Client: The target is Baculoviral IAP repeat-containing protein 5.2 from Schistocephalus solidus.

Target sequence: MLNSEFEVHDPLRFAPTRLSTFKTWPFAGQVKCRPETLAEAGFLHRPDLSDDCVQCFVCLKTLDGWEAHEDPWKEHEKHSPDCPYVKLGQPYENLTCRQIVELETSRFKHFYMDVFTRAVDPRIKHLDELVAALHAGVSVYEPQEKSTITNSNRSRRNTRTKKGK

Starting minibinder: RKSRKSRKERRKDRKRRRGGKLLSKIALQLAEIVLMYASYWFVKWVLEILKKYYVNPVDDDDDELRITEYVIFFIMKMQMMRQEAASALN

Here is the predicted structure of the unmutated complex.
Amino acid sequence: MLNSEFEVHDPLRFAPTRLSTFKTWPFAGQVKCRPETLAEAGFLHRPDLSDDCVQCFVCLKTLDGWEAHEDPWKEHEKHSPDCPYVKLGQPYENLTCRQIVELETSRFKHFYMDVFTRAVDPRIKHLDELVAALHAGVSVYEPQEKSTITNSNRSRRNTRTKKGK
Amino acid sequence: RKSRKSRKERRKDRKRRRGGKLLSKIALQLAEIVLMYASYWFVKWVLEILKKYYVNPVDDDDDELRITEYVIFFIMKMQMMRQEAASALN
């Protein structure tokens, strides 16, 4: 009963559900970056962002540019060392109730930061435009409303080959 | 009474007015951004308070069943807040 309610409200907290998101993963064979190991490391597939982009269900960090030899847990820890899921290092099913509250609190904070950033970024951009207009001595132009908000919480690695930073 | 200013003086006045209007727009936009950040930090502060009520209730015995019930209600509440925040900030 109780576990069923958790699954209904947010099933991506469980590795099998995250594994089911890997439909068009570009690596095959005996590689370290397999859908199974990526899902266990907290990742779900984001093919809408790029062919090999994955995202953590907790810290929302996105990683792409995978190479066959890369270990999902090591890359997760390397690029998001403060992620609570990385720090716990075990499946959601094995967590104590107190660990679950701490993890879910962090999930909400990351989600809210993402939503907030998408709301505030256009206003920062407009401020930058006003400051540039002041420096140039040109007429102020009124910004038109933009219906799209870019997802700025993603940490893209800047290349398709996942440069080694 | 209308001022009979030269063309150069009219250009200077318009330029000064545009600068003052632009500075006012910059100040208003900055104030809005500051208020958005203050609201963001307030929500995070409220979240920490809710966490304390659901995990570490004062003077309660912490057994597994009671903790499990609190965790379930906390998670459901957080999910509702996620849905409301997404709707409000779209």

Every structure and effect on binding here comes from computation rather than experiment.

What happens if the binder's leucine 22 goes to tyrosine, glutamine 29 to phenylalanine and glutamate 48 to arginine?

Consultant: This design comes out far behind in the prediction, with no reliable placement. In the parent sequence, Leu22 and Gln29 lie against the target's Leu134 and Leu127, respectively, and Glu48 pairs with its Lys109. Bulky rings or the reversed charge could be responsible.

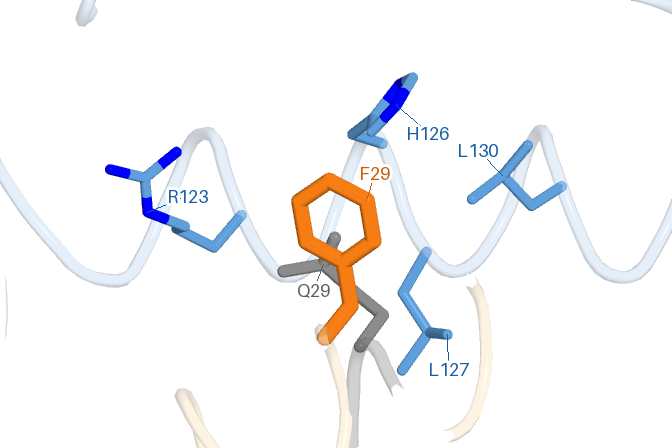
Glutamine 29 to phenylalanine near Arg123, His126 and Leu127, with the old side chain gray, the new one orange and target residues blue. These views use one predicted model apiece and draw its polar contacts as dashes; the text follows the consensus of the predictions, so the two can differ.

Client: What about lysine 44 to methionine and valine 71 to leucine?

Consultant: The calculation favors the pair, which becomes the parent sequence. Lys44 has no lasting contact, whereas Met44 meets the target's Lys109 and Tyr112, plausibly adding nonpolar burial. Leu71 keeps the target's Cys97 and Ile100 but gives up Val101. Either swap could contribute.

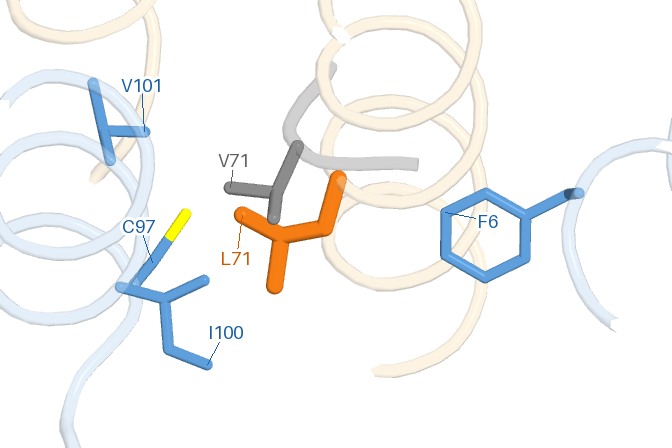
Valine 71 to leucine beside the target's Cys97, Ile100 and Val101.

Client: Glutamine 29 to tyrosine, methionine 81 to valine and arginine 82 to phenylalanine?

Consultant: That is expected to be a weaker binder, so the parent sequence stays. Tyr29 hydrogen-bonds to the target's His126 but leaves Arg123 and Leu127, and Val81 loses Phe108. Phe82 trades a salt bridge with the target's Asp10 for nonpolar contacts. The binder also moves, obscuring the cause.

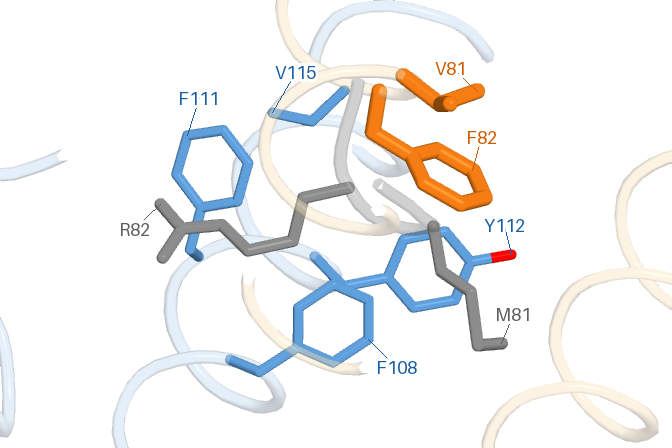
Arginine 82 to phenylalanine and methionine 81 to valine near the target's Phe108 and Tyr112, with the old binder overlaid on the new pose.

Client: And methionine 36 to histidine, aspartate 60 to asparagine and methionine 76 to tyrosine?

Consultant: These are strongly disfavored by the calculation, and the complex is uncertain. Met36 normally nestles among the target's Phe116, Ala119, Val120 and Arg123, a mostly greasy patch that may not suit histidine. Met76 touches its Leu2 and Phe6, so that swap is suspect too; Asp60 makes no consistent contact.

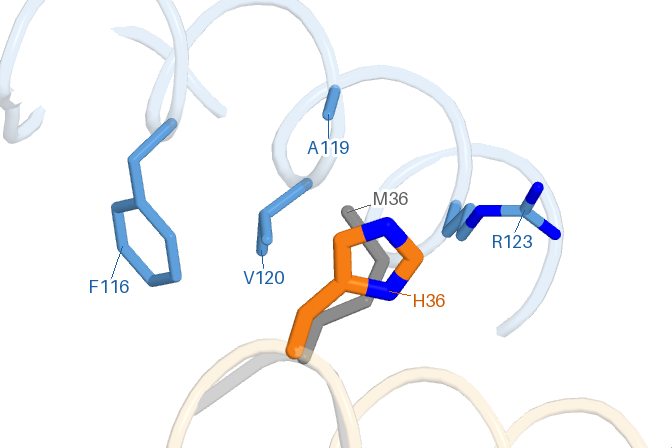
Methionine 36 to histidine among the target's Phe116, Ala119, Val120 and Arg123.

Client: How about leucine 47 to methionine and alanine 85 to valine?

Consultant: Predicted binding is about the same, and neither is kept. Position 47 retains the target's Phe108 but loses Thr105 and Lys109, while position 85 exchanges Tyr112 for Phe111. These look like roughly even trades.

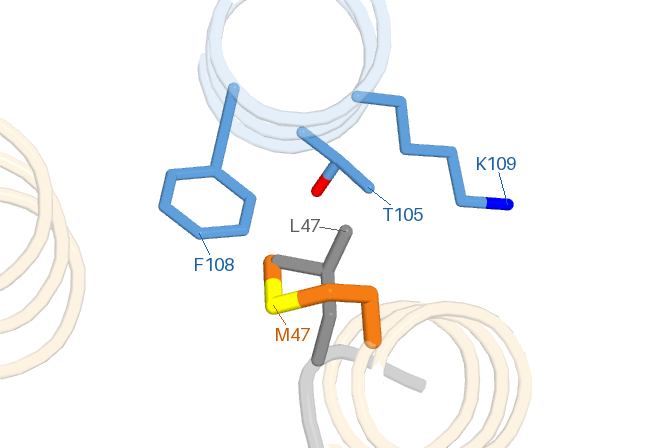
Leucine 47 to methionine by the target's Thr105, Phe108 and Lys109.

Client: Leucine 22 to tyrosine, methionine 36 to arginine and isoleucine 67 to leucine?

Consultant: The design is predicted to bind much more weakly, without a trustworthy pose. Arg36 would bring positive charge into the greasy patch beside the target's Arg123. Tyr22 might also fit poorly by its Leu134, and Leu67 might disturb the contact with its Cys97.

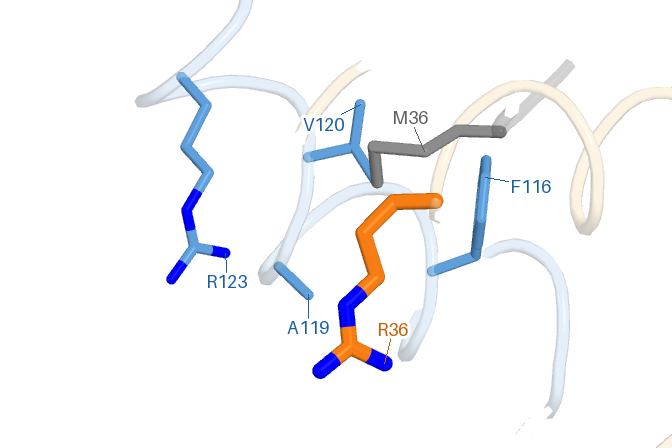
Methionine 36 to arginine near the target's Phe116, Val120 and Arg123.

Client: What if leucine 22 to tyrosine comes with glutamate 32 to methionine and valine 55 to histidine?

Consultant: It comes out behind in the prediction. The binder repositions, with Tyr22 reaching the target's Leu130 as well as Ala133 and Leu134. Met32 still touches the target's Arg123 but cannot form glutamate's salt bridge, and His55 loses Val101. Those losses may outweigh the added contact.

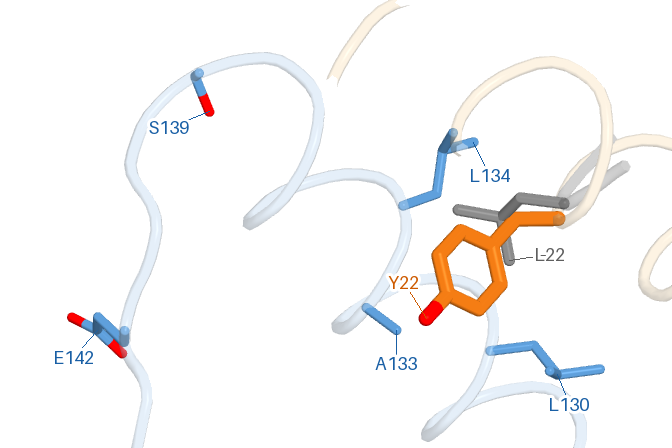
Leucine 22 to tyrosine beside the target's Leu130, Ala133 and Leu134.

Client: Isoleucine 26 to valine, leucine 47 to alanine and methionine 81 to glutamate?

Consultant: The prediction hardly changes, so the parent sequence stands. In an altered pose, Val26 loses the target's Leu127 and Leu134, and Ala47 keeps only Phe108. Glu81 leaves the target's Phe108 for a salt bridge with Arg13, perhaps compensating.

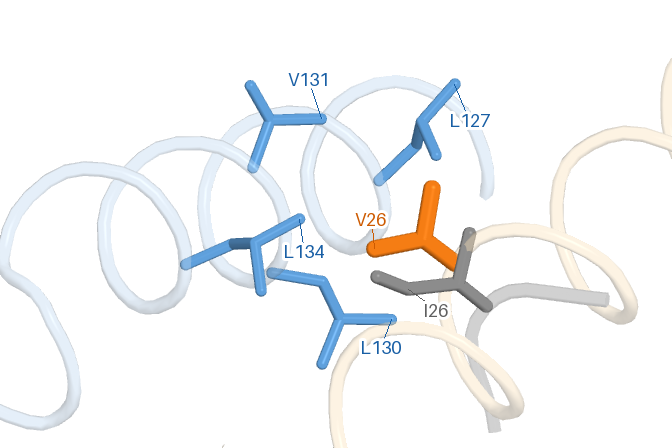
Isoleucine 26 to valine among the target's Leu127, Leu130, Val131 and Leu134.

Client: Then leucine 71 to lysine, methionine 78 to lysine and arginine 82 to asparagine?

Consultant: This design finishes about level in the calculation and is not adopted. The binder resettles and these positions disengage, giving up the target's Cys97, Ile100, Phe108, Phe111 and Asp10. The contacts don't explain why that costs so little, though the binder's second helix may be forgiving.

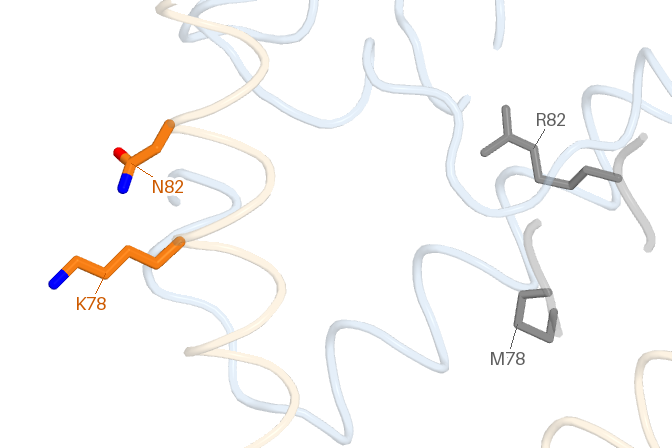
Arginine 82 to asparagine and methionine 78 to lysine, with the old binder overlaid on the new pose and no target residue near enough to draw.

Client: Isoleucine 26 to methionine, leucine 47 to valine and glutamine 79 to phenylalanine?

Consultant: Expected binding is essentially unchanged, and the swaps are dropped. Although the binder moves, Met26 covers the same nonpolar target residues as isoleucine, and Val47 keeps Phe108 and Lys109. Phe79 forfeits a hydrogen bond to the target's Phe6 backbone and only grazes Tyr112, apparently at little net cost.

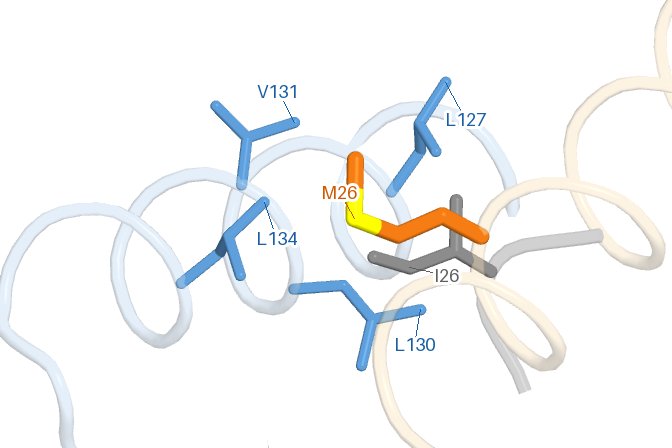
Isoleucine 26 to methionine against the target's Leu127, Leu130, Val131 and Leu134.

Client: What about leucine 22 to tryptophan, glutamate 32 to tryptophan and leucine 89 to phenylalanine?

Consultant: The calculation disfavors them. Trp22 adds the target's Leu130, but the binder is displaced and the salt bridge from position 32 to Arg123 disappears again. Phe89 loses leucine's contacts with the target's Tyr112, Val115, Phe116 and Ala119. Larger side chains do not guarantee a better fit.

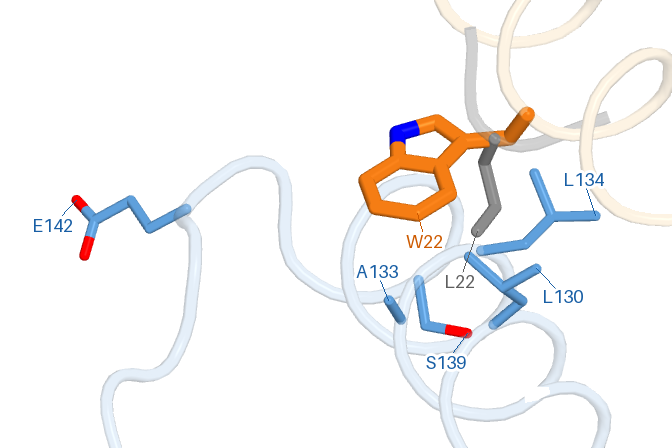
Leucine 22 to tryptophan near the target's Leu130, Ala133 and Leu134.

Client: Leucine 22 to isoleucine, valine 58 to aspartate and phenylalanine 74 to leucine?

Consultant: This one is predicted to bind more tightly and becomes the parent sequence. Ile22 keeps the target's Ala133 and Leu134, Asp58 gives up a faint contact with Cys97, and Leu74 moves from Val101 to Glu104 and Phe108. In the adjusted pose, the binder's Asn56 and Asp59 gain backbone hydrogen bonds to the target's Arg98. That may help, but no single swap can be credited.

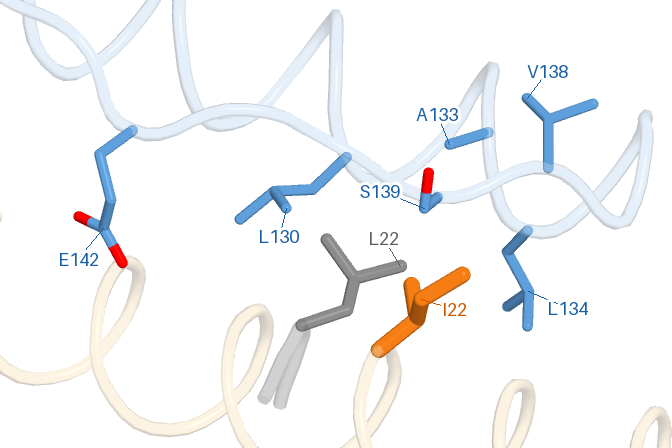
Leucine 22 to isoleucine beside the target's Ala133 and Leu134.

Client: Tyrosine 37 to aspartate, lysine 51 to aspartate and glutamine 83 to alanine?

Consultant: A far weaker binder is expected, and its position is unresolved. Tyr37 normally covers the target's Phe116 and Val120, poor company for a charge. Lys51 pairs with its Glu102, which aspartate would likely repel. Gln83 has no regular partner, making it a less likely cause.

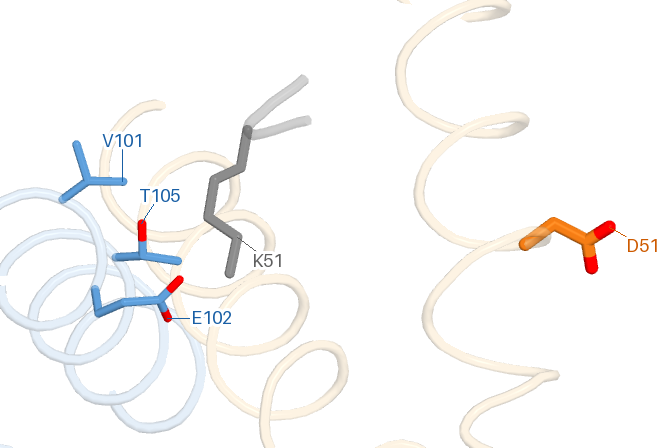
Lysine 51 to aspartate near the target's Val101, Glu102 and Thr105, with the variant overlaid on the earlier pose.

Client: Leucine 30 to alanine, tyrosine 40 to threonine and isoleucine 75 to arginine?

Consultant: The design comes out ahead in the prediction and is the new parent sequence. Position 75 exchanges contact with the target's Val8 for a salt bridge to Asp10, a plausible gain despite nearby Arg13. Thr40 keeps the target's Tyr112, Met113 and Phe116, while Ala30 still just brushes Leu127. Less bulk may let the helix sit closer, since the binder's Ile33 and Met44 gain contacts.

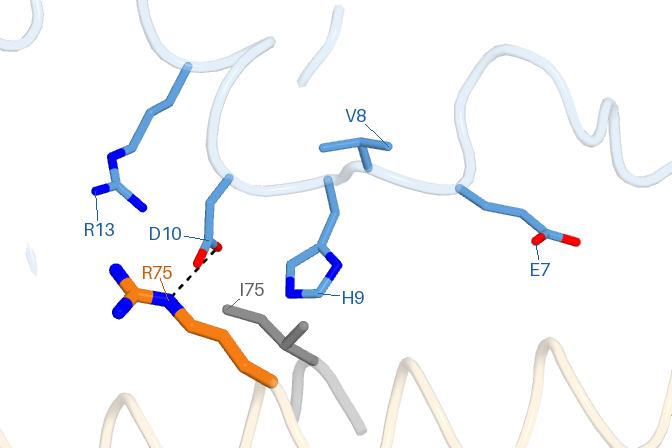
Isoleucine 75 to arginine near the target's Val8, Asp10 and Arg13.

Client: Methionine 36 to leucine, valine 55 to leucine and methionine 81 to phenylalanine?

Consultant: The prediction puts this behind the parent sequence. Leu36 keeps methionine's partners, Leu55 adds the target's Arg98, and Phe81 loses Phe108. Elsewhere, the binder's Asn56 loses its hydrogen bond and Ile33 leaves the target's Val120. Methionine's flexibility may matter, though the evidence is mixed.

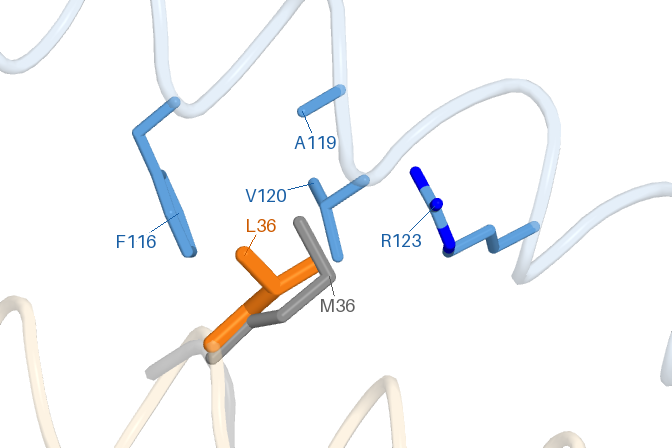
Methionine 36 to leucine among the target's Phe116, Ala119, Val120 and Arg123.

Client: Arginine 18 to histidine, alanine 86 to arginine and leucine 89 to methionine?

Consultant: The calculation shows no real preference, so nothing carries forward. His18 loses arginine's contact with the target's Ser139. Positions 86 and 89 stay clear of the target in both versions, which probably explains their tolerance.

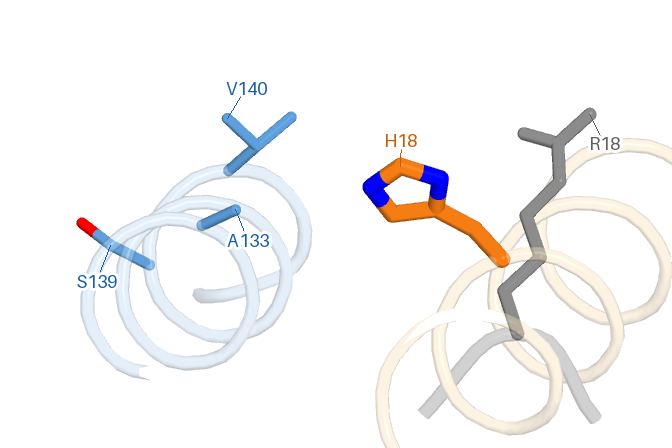
Arginine 18 to histidine near the target's Ala133, Ser139 and Val140.

Client: Leucine 28 to lysine and alanine 85 to valine?

Consultant: Predicted binding stays about where it is, and the parent sequence remains. Neither residue at 28 engages the target. Val85 gains the target's Val115 while the binder's Ile33 loses Val120, possibly cancelling out.

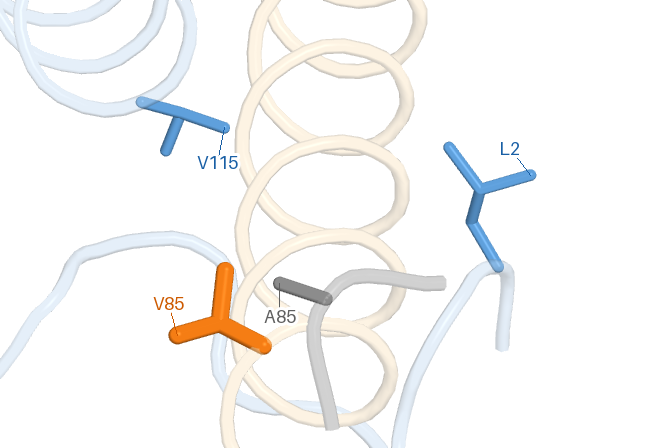
Alanine 85 to valine near the target's Leu2 and Val115.

Client: Arginine 18 to glutamine, isoleucine 22 to lysine and methionine 44 to leucine?

Consultant: That is predicted to bind far more weakly, with no dependable arrangement. Lys22 would put charge against the target's nonpolar Ala133 and Leu134, and branched Leu44 may not match methionine's reach across Lys109, Tyr112 and Met113. Losing Arg18's contact with the target's Ser139 seems less important, given the histidine result.

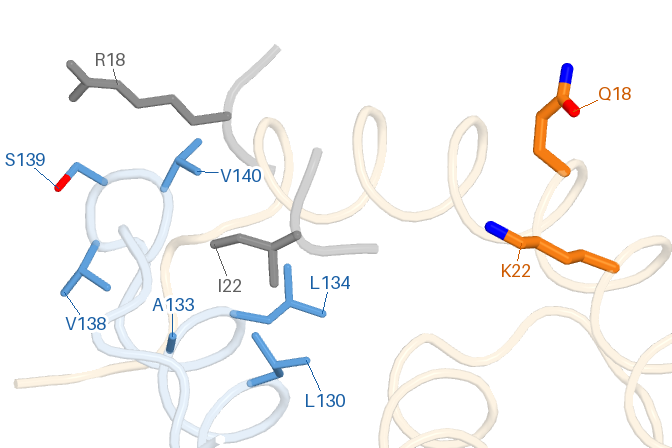
Isoleucine 22 to lysine and arginine 18 to glutamine near the target's Ala133, Leu134 and Ser139, with the variant overlaid on the earlier pose.

Client: Which design is best overall?

Consultant: The one carrying Ile22, Ala30, Thr40, Met44, Asp58, Leu71, Leu74 and Arg75. It comes out far ahead of the start in the prediction, with a confidently modelled interface.

Final sequence: RKSRKSRKERRKDRKRRRGGKILSKIALQAAEIVLMYASTWFVMWVLEILKKYYVNPDDDDDDELRITEYLIFLRMKMQMMRQEAASALN

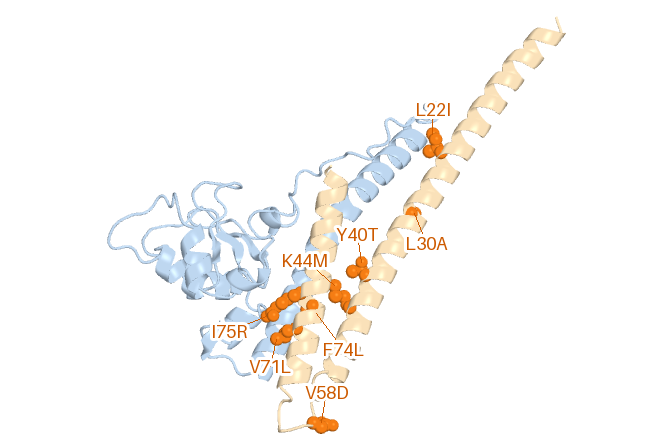
The final complex, with the target pale blue, the binder pale orange and side chains that differ from the start as orange spheres.

Client: So what does this target want from a binder?

Consultant: The predictions favor a nonpolar stripe along the binder's first helix, facing the target from Phe108 to Leu134. That means a compact aliphatic residue at 22, nonpolar side chains at 26 and 33, methionine at 36 and 44, and tyrosine at 37. Threonine suffices at 40, and 47 tolerates several nonpolar sizes.

They also favor complementary charges alongside: the binder's Glu32, Glu48, Lys51 and Arg75 pair with the target's Arg123, Lys109, Glu102 and Asp10, respectively. The binder's loop holds the target's Arg98, while its Leu74, Met78 and Met81 gather around Phe108, in a second helix that appears more adaptable.

The calculation disfavors designs with aromatics at 22 or 29, charge at 22, 36 or 37, a replacement for Glu32, or reversed charge at 48 or 51. Since those swaps always come with others, each individual preference remains an inference.